The target was an N-acetyltransferase from Croceicoccus, possibly a single domain of the full protein. Its site spanned helices, strands and loops, with both nonpolar and charged side chains. The binder was an antibody Fv, with its heavy chain (HC) and light chain (LC) each numbered sequentially. All structures and outcomes described here were computed, and none was measured.

Target sequence: MNLPPQLPCELAIITERLVLRPPRLGDFDEFYEAARSMPPIVRGSPPIDRGTAWAKFTRNCGLWALLGYGIFIVTDRRDGSYLGDTGLARFGRSIEAMNEAAEAAWVMLEKARRRGIAHEAAQAAHSWFFERFGPQRTICMIDPENAPSLSLAARLGYRPFGQGTHEGGDVILLERLT

Starting design: VH: EVQLQQSGPVLVKPGASVKISCKASGYTLTDYFLHWVRQSNGKSLEWIGRILDGFGIISYKHNFKDKASLTVDKSSSTAYMELHSLTSEDSAVYYCAREDGDYWGQGTTLTVSS VL: QAVVTQESALTTSPGETVTLTCRSSTGAVSDDEEFNWVQEKPDHLFTGLIAGTSERLPGVPARFSGSLIGDKAALTITGAQTEDEAIYFCALELPKEYVFGGGTKLTVL

Predicted starting complex, target first:
Amino acid sequence: MNLPPQLPCELAIITERLVLRPPRLGDFDEFYEAARSMPPIVRGSPPIDRGTAWAKFTRNCGLWALLGYGIFIVTDRRDGSYLGDTGLARFGRSIEAMNEAAEAAWVMLEKARRRGIAHEAAQAAHSWFFERFGPQRTICMIDPENAPSLSLAARLGYRPFGQGTHEGGDVILLERLT
Amino acid sequence: EVQLQQSGPVLVKPGASVKISCKASGYTLTDYFLHWVRQSNGKSLEWIGRILDGFGIISYKHNFKDKASLTVDKSSSTAYMELHSLTSEDSAVYYCAREDGDYWGQGTTLTVSS
Amino acid sequence: QAVVTQESALTTSPGETVTLTCRSSTGAVSDDEEFNWVQEKPDHLFTGLIAGTSERLPGVPARFSGSLIGDKAALTITGAQTEDEAIYFCALELPKEYVFGGGTKLTVL
């Protein structure tokens, strides 16, 4: 199978308040700070270490080259400040159901939460994906105690389809059919 | 415009059960967490629980998990809280509130009198 | 079992800056602990002000701001107005519950 062409570094999605773009090497430090601030699925787990964050960051970069789509860095349109990341990818999950479609993910800095930024970014990434690759089922998995992520998924049109375990914690499996 | 309209005041005897309603308009009730909170006679607010009906997720504060039952009727856009085995200590004003506390119902006064 | 403590009452004057505080019995403030602020006016009129410790909710006047000061959450009213006379509750949002404080009665003279 031929891999899709690598997307140019100048790819950008422009929204009312945001610019979504593929990751650059210089994004790692802010990616790492955002990742280490996230509540763990297993209560009491230590924050993600830098080496694990690096592996996830470089995976996200590599998935762009392999898939032709991936996780965008979300920046403020006015000043370019880092706000978080979101997009769709295939992550090779141990849960078989999670390998059947493109999986949505999002991580937003606290300053970007509850201002509708996460919804604007995730909706734009979904719209870009559907325009580029056609309408299709997408999936995500969320800790059932992660109220902000559950609320975002609901507003994006996701609905539950299953349950699983990820990194030692329970997750709800969600799908969006259109 | 978002509105949460609660049912009227209730007077009951100890041991009874009651069902308090919260009718939502201006948004899709099943896609947002709805919280239930009570205020007893000038005291602090107590969180009872929350429901995200579209996902089948219900959480209760531990001391209310046998006292309260949260449901939603999607067709009427109405949330319900049923309170069981009432005592005079359950006399309070009960509120529904959306997700971040941005919209509150007007309150339902429950009086449990022997 | 966390306890949230607020000042019982504060007095300010129109145009002054006043800060209400909210302390958790758990002591440390972390990213998985968030404070919300709610205003109660006469006849049980509750209005959300601040969510997520610092996010002003839609329609809330710009004079209201939320922050962390050391181990406390703070609600700051910059340029208090007479209509700000109310009871202000903070709530600590934990992973599985909320805990409300006792409320601060703000008087604006």

In the starting model, the HC faced the target helix running from Ala147 to Arg155 and the nearby Tyr158, Arg159 and Pro160. The LC lay against target Pro39, Glu110, Arg114 and Glu145.

Round 1 put tryptophan in place of both HC Tyr32 and HC Phe33, and the modelled interaction became much stronger. Trp32 rested on target Arg155, as the tyrosine had. Trp33 kept the contacts with target Ala147 and Leu150 and added a hydrogen bond to the Ala147 backbone, which an indole NH can donate and a phenyl ring cannot. Nearby, HC Leu52 gained contact with target Ser151, and HC Phe55 with Arg159. The larger rings may have fitted the helix more closely, though their contributions were not separated. This design became the running best.

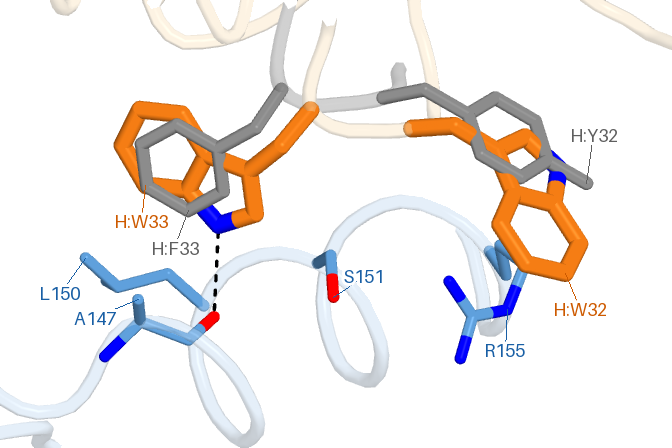
Tryptophan in place of HC Tyr32 and Phe33 near target Ala147, Leu150 and Arg155, with old side chains gray, new ones orange and target residues blue. Each close-up shows one of several predicted models, with close polar atoms joined by dashes; the text counts only contacts that most of the models share.

Round 2 tested glutamate in place of HC Asp31 and tyrosine in place of HC Trp32, with no appreciable change in the modelled interaction. Glu31 stayed against target Ala154 and Arg155, losing the salt bridge to Arg159 but gaining a backbone hydrogen bond to Arg155. Either aromatic residue at position 32 appeared able to cover Arg155. Neither mutation was kept.

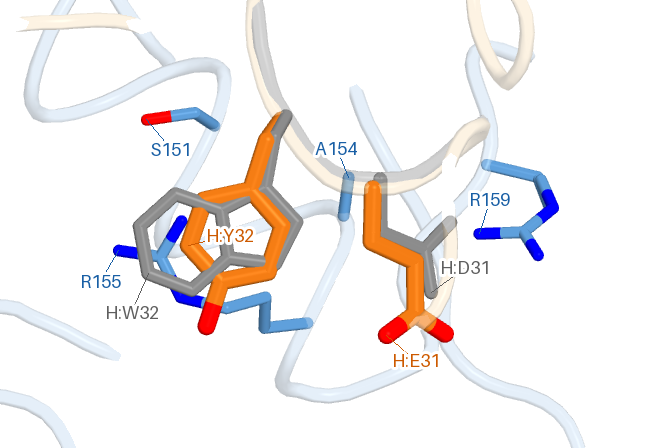
Glutamate in place of HC Asp31 and tyrosine in place of HC Trp32, near target Ala154, Arg155 and Arg159.

In round 3, glutamate in place of HC Asp31, now with asparagine in place of LC Glu55, strengthened the modelled interaction. LC Glu55 had lain close to the like charge of target Glu110. The neutral asparagine instead hydrogen-bonded to that residue's backbone while still touching Arg114, and LC Glu34 also ceased to crowd Glu110. Since HC Glu31 again lacked the Arg159 salt bridge, relief of repulsion seemed the likelier cause. Both mutations entered the running best.

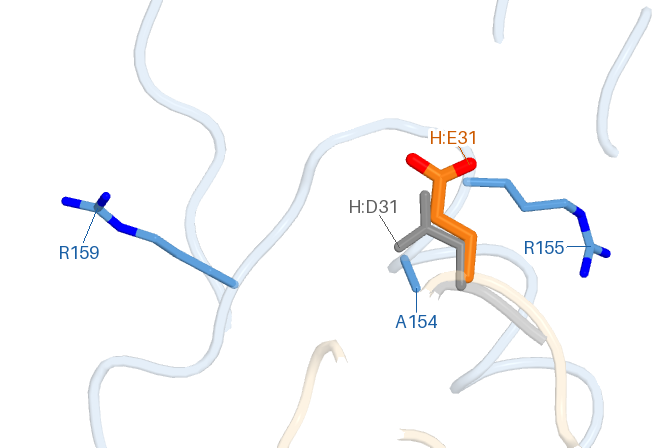
Glutamate in place of HC Asp31, near target Ala154, Arg155 and Arg159.

Round 4 introduced serine in place of HC Phe55 and threonine in place of HC Asp100. The modelled interaction weakened. The phenyl ring had occupied a largely nonpolar patch formed by target Leu150, Ala153, Ala154, Tyr158, Arg159, Pro160 and Leu174, of which serine reached only Pro160. Thr100 touched target Arg114 but could not form a salt bridge, and HC Glu99 switched from Arg155 to Arg114. Lost packing and lost charge could both have contributed, and the variant was discarded.

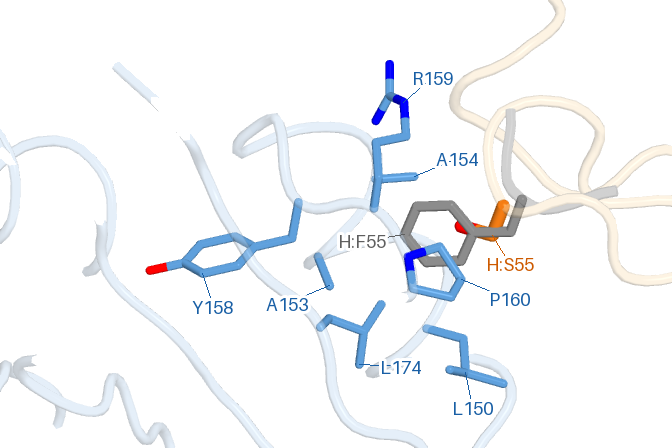
Serine in place of HC Phe55, near target Leu150, Ala154, Pro160 and Leu174.

With glutamate in place of LC Asp31 and arginine in place of LC Lys96, round 5 left the modelled interaction about the same. Asp31 had only grazed target Pro39 and Pro40, and glutamate made no lasting contact. Arginine preserved the salt bridge to target Glu145, suggesting that either basic residue would serve. The running best was unchanged.

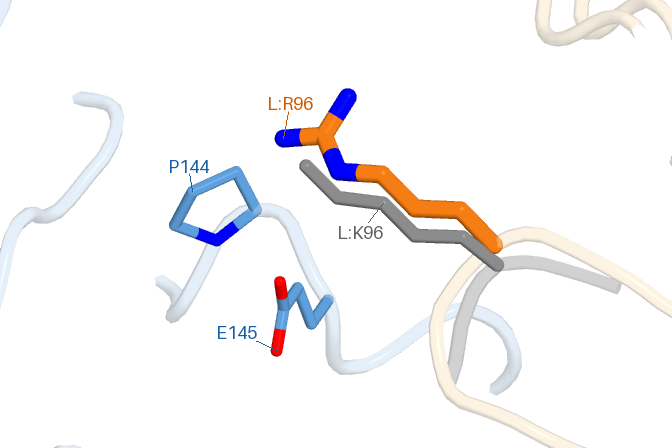
Arginine in place of LC Lys96, near target Pro144 and Glu145.

Round 6, with asparagine in place of HC Leu52 and glycine in place of LC Ser54, gave a much weaker modelled interaction and was rejected. The variant could not be placed reliably on the target, so its contacts were unknown. Leu52 had packed against target Leu150 and Ser151, whereas Ser54 had only brushed Glu110, making the polar replacement for leucine the more plausible cause.

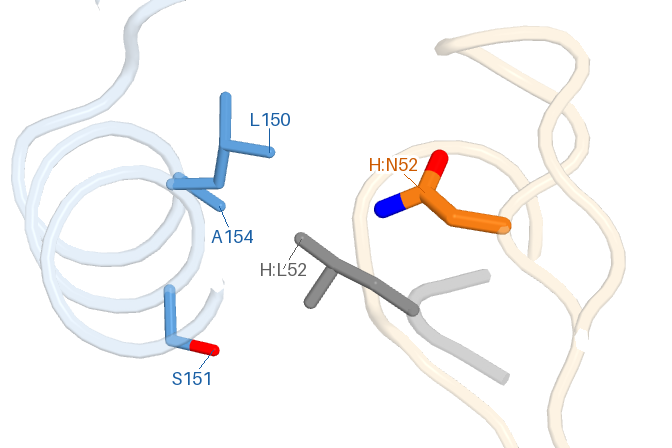
Asparagine in place of HC Leu52, near target Leu150, Ser151 and Ala154.

Valine in place of HC Leu52 and tryptophan in place of LC Asp32 followed in round 7, and the modelled interaction weakened sharply. Again no dependable binding geometry emerged. Valine, although nonpolar, may have been too short to reach target Leu150, while tryptophan added bulk and removed the acid that had paired with target Arg43. Both were dropped.

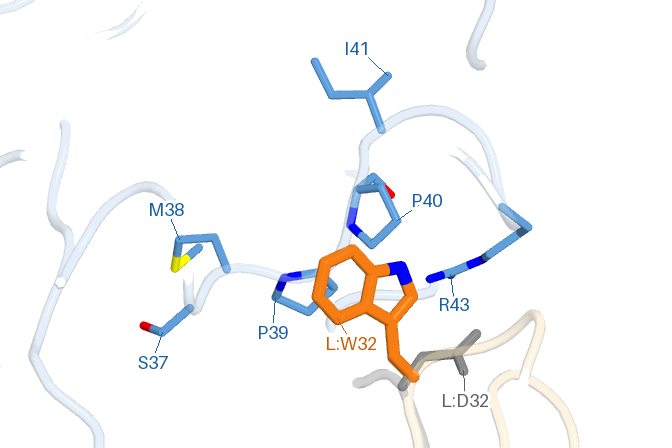
Tryptophan in place of LC Asp32, laid onto the earlier design's pose, near target Pro39, Pro40 and Arg43.

Round 8 put aspartate in place of HC Glu31 and serine in place of LC Asp31, and the modelled interaction held steady. Both HC acids lay against target Ala154 and Arg155, while the LC serine merely skimmed target Ser37 and Pro39. This supported the inference that LC Asn55 had driven the gain in round 3. The running best stood.

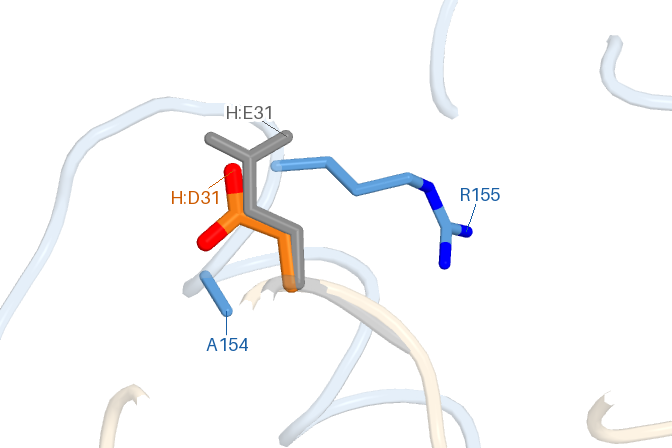
Aspartate in place of HC Glu31, near target Ala154 and Arg155.

In round 9, histidine in place of HC Phe55 and lysine in place of LC Asn55 made the modelled interaction far weaker. Histidine left the nonpolar patch, retaining only a faint contact with target Arg159. Lysine lost the hydrogen bond to the target Glu110 backbone and lay against Arg114 and Arg115, close to the latter's positive charge. Both changes looked unfavorable, and neither was retained.

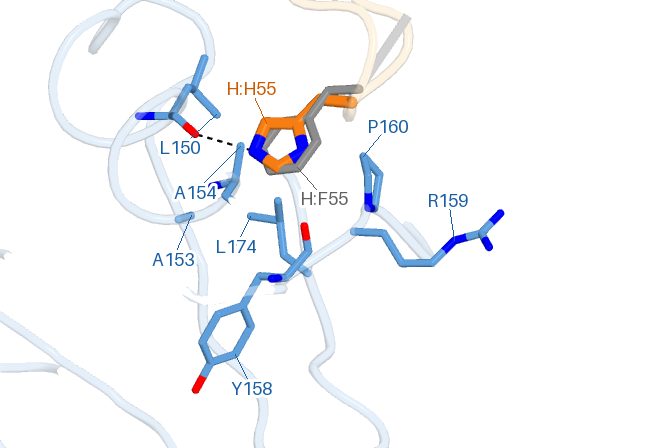
Histidine in place of HC Phe55, near target Leu150, Arg159 and Pro160.

Round 10 combined glutamate in place of HC Leu52 with serine in place of LC Lys96. The result was a much weaker modelled interaction, with no trustworthy placement, and the variant was set aside. A charge beside target Leu150 would probably be costly, and serine could not maintain the salt bridge to Glu145. Every replacement of Leu52 had now accompanied a large loss, though always alongside a second mutation.

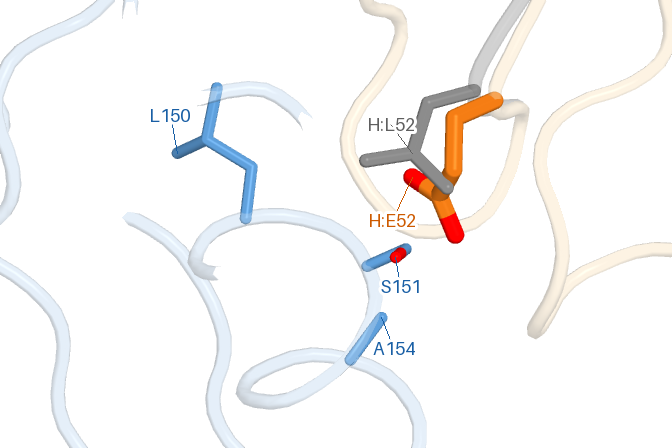
Glutamate in place of HC Leu52, laid onto the earlier design's pose, near target Leu150, Ser151 and Ala154.

Arginine in place of LC Ser54 and leucine in place of LC Glu93, in round 11, made little difference to the modelled interaction. Arginine turned a marginal contact with target Glu110 into a salt bridge, while leucine gave up the bridge to Arg114 and found no steady partner. The gain and loss may have cancelled, and the pair was not adopted.

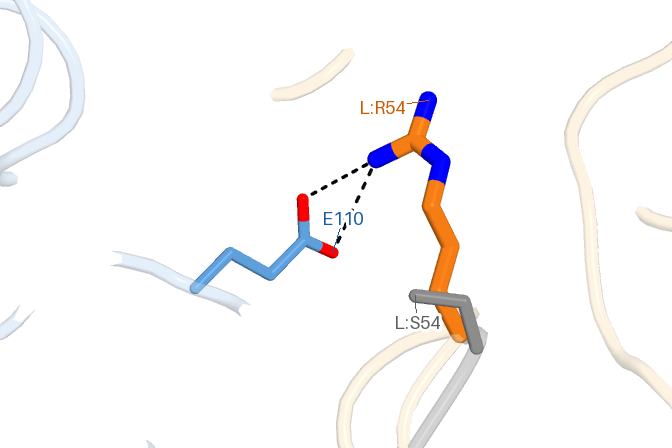
Arginine in place of LC Ser54, near target Glu110.

Round 12 tested phenylalanine in place of HC Trp33 and lysine in place of LC Asp32, and the modelled interaction was essentially unchanged. Phenylalanine packed against target Ala147, Leu150 and Ser151 without the backbone hydrogen bond. Lysine exchanged the bridge to target Arg43 for bridges to Asp143 and Glu145, and hydrogen-bonded to the backbone of Pro40 and Ile41. Elsewhere, LC Asn55 gained a hydrogen bond to target Arg114, but the bridges from LC Lys96 to Glu145 and HC Glu99 to Arg155 were lost. These exchanges apparently balanced, leaving the running best as it was.

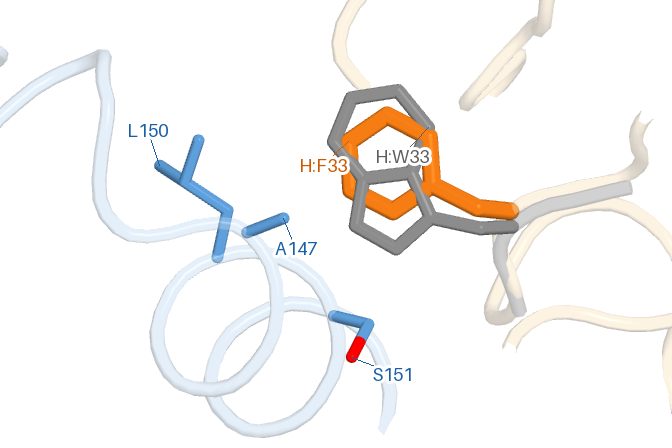
Phenylalanine in place of HC Trp33, near target Ala147, Leu150 and Ser151.

Round 13 paired histidine in place of HC Phe55 with asparagine in place of LC Ser54, which weakened the modelled interaction. This time histidine stayed on the patch and hydrogen-bonded to the target Ala154 backbone, but it missed Tyr158 and Arg159. Asn54 lost only a slight contact with target Glu110. The smaller, more polar ring therefore seemed a poorer match than phenylalanine, and the mutations were not kept.

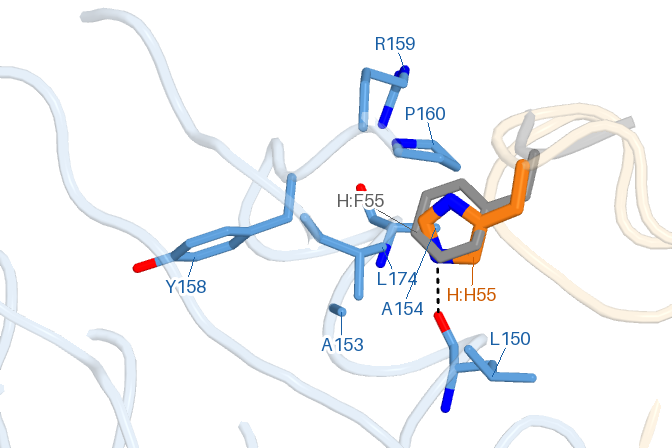
Histidine in place of HC Phe55, near target Leu150, Ala154, Tyr158 and Arg159.

In round 14, alanine in place of HC Gly54 and lysine in place of LC Glu34 produced a stronger modelled interaction. Alanine lightly touched target Ala154 and Arg159, where glycine had made no steady contact, and HC Glu31 formed a salt bridge to Arg159. The LC charge reversal traded a bridge to target Arg114 for one to Glu110. Because HC Asp100 and LC Glu93 still paired with Arg114, the trade may have matched the site's charges better, although neither mutation was tested alone. Both joined the running best.

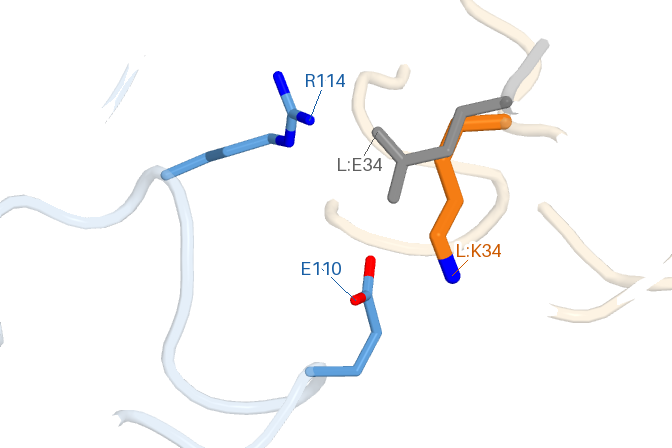
Lysine in place of LC Glu34, near target Glu110 and Arg114.

Round 15 put tyrosine in place of HC Glu31 and serine in place of LC Gly52, and the modelled interaction grew weaker. Tyrosine kept the packing against target Ala154 and Arg155 but lost the bridge to Arg159. Serine firmed up glycine's slight contacts, hydrogen-bonding to target Glu110 and touching Arg114. The missing acid was the more evident explanation, though a cost of replacing the flexible glycine could not be excluded. The variant was rejected.

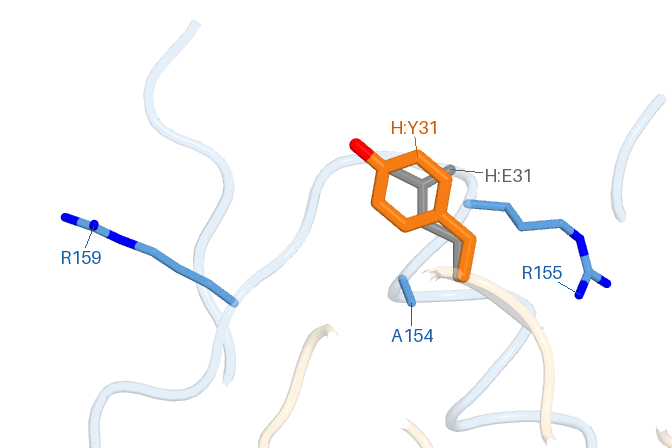
Tyrosine in place of HC Glu31, near target Ala154, Arg155 and Arg159.

The best design overall came from round 14 and carried HC Glu31, Trp32, Trp33 and Ala54 with LC Lys34 and Asn55. Its interface was predicted with confidence, and its modelled interaction was much stronger than that of the starting design.

Final design: VH: EVQLQQSGPVLVKPGASVKISCKASGYTLTEWWLHWVRQSNGKSLEWIGRILDAFGIISYKHNFKDKASLTVDKSSSTAYMELHSLTSEDSAVYYCAREDGDYWGQGTTLTVSS VL: QAVVTQESALTTSPGETVTLTCRSSTGAVSDDEKFNWVQEKPDHLFTGLIAGTSNRLPGVPARFSGSLIGDKAALTITGAQTEDEAIYFCALELPKEYVFGGGTKLTVL

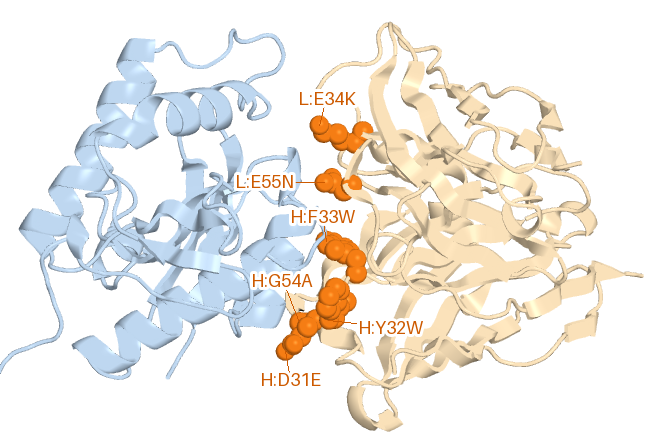
The whole final complex, with the target pale blue, the binder pale orange and side chains that differ from the start as orange spheres.

For this target, the predictions favored a nonpolar core on the helix around Leu150: phenylalanine at HC 55, leucine at HC 52 and aromatic residues at HC 32 and 33, where the tryptophan pair gave a large gain. Around that core they favored complementary charges, with acids at HC 31 for target Arg159, HC 99 for Arg155, and HC 100 and LC 93 for Arg114. Basic residues suited LC 34, facing target Glu110, and LC 96, facing Glu145. LC 55, between Glu110 and the target arginines, was best served by a neutral hydrogen-bonding side chain, while LC 31 appeared to matter little. With the caveat that all mutations were tested in pairs, the predictions argued against smaller or polar residues at HC 52 and 55, either charge at LC 55, and removing a salt bridge without supplying another.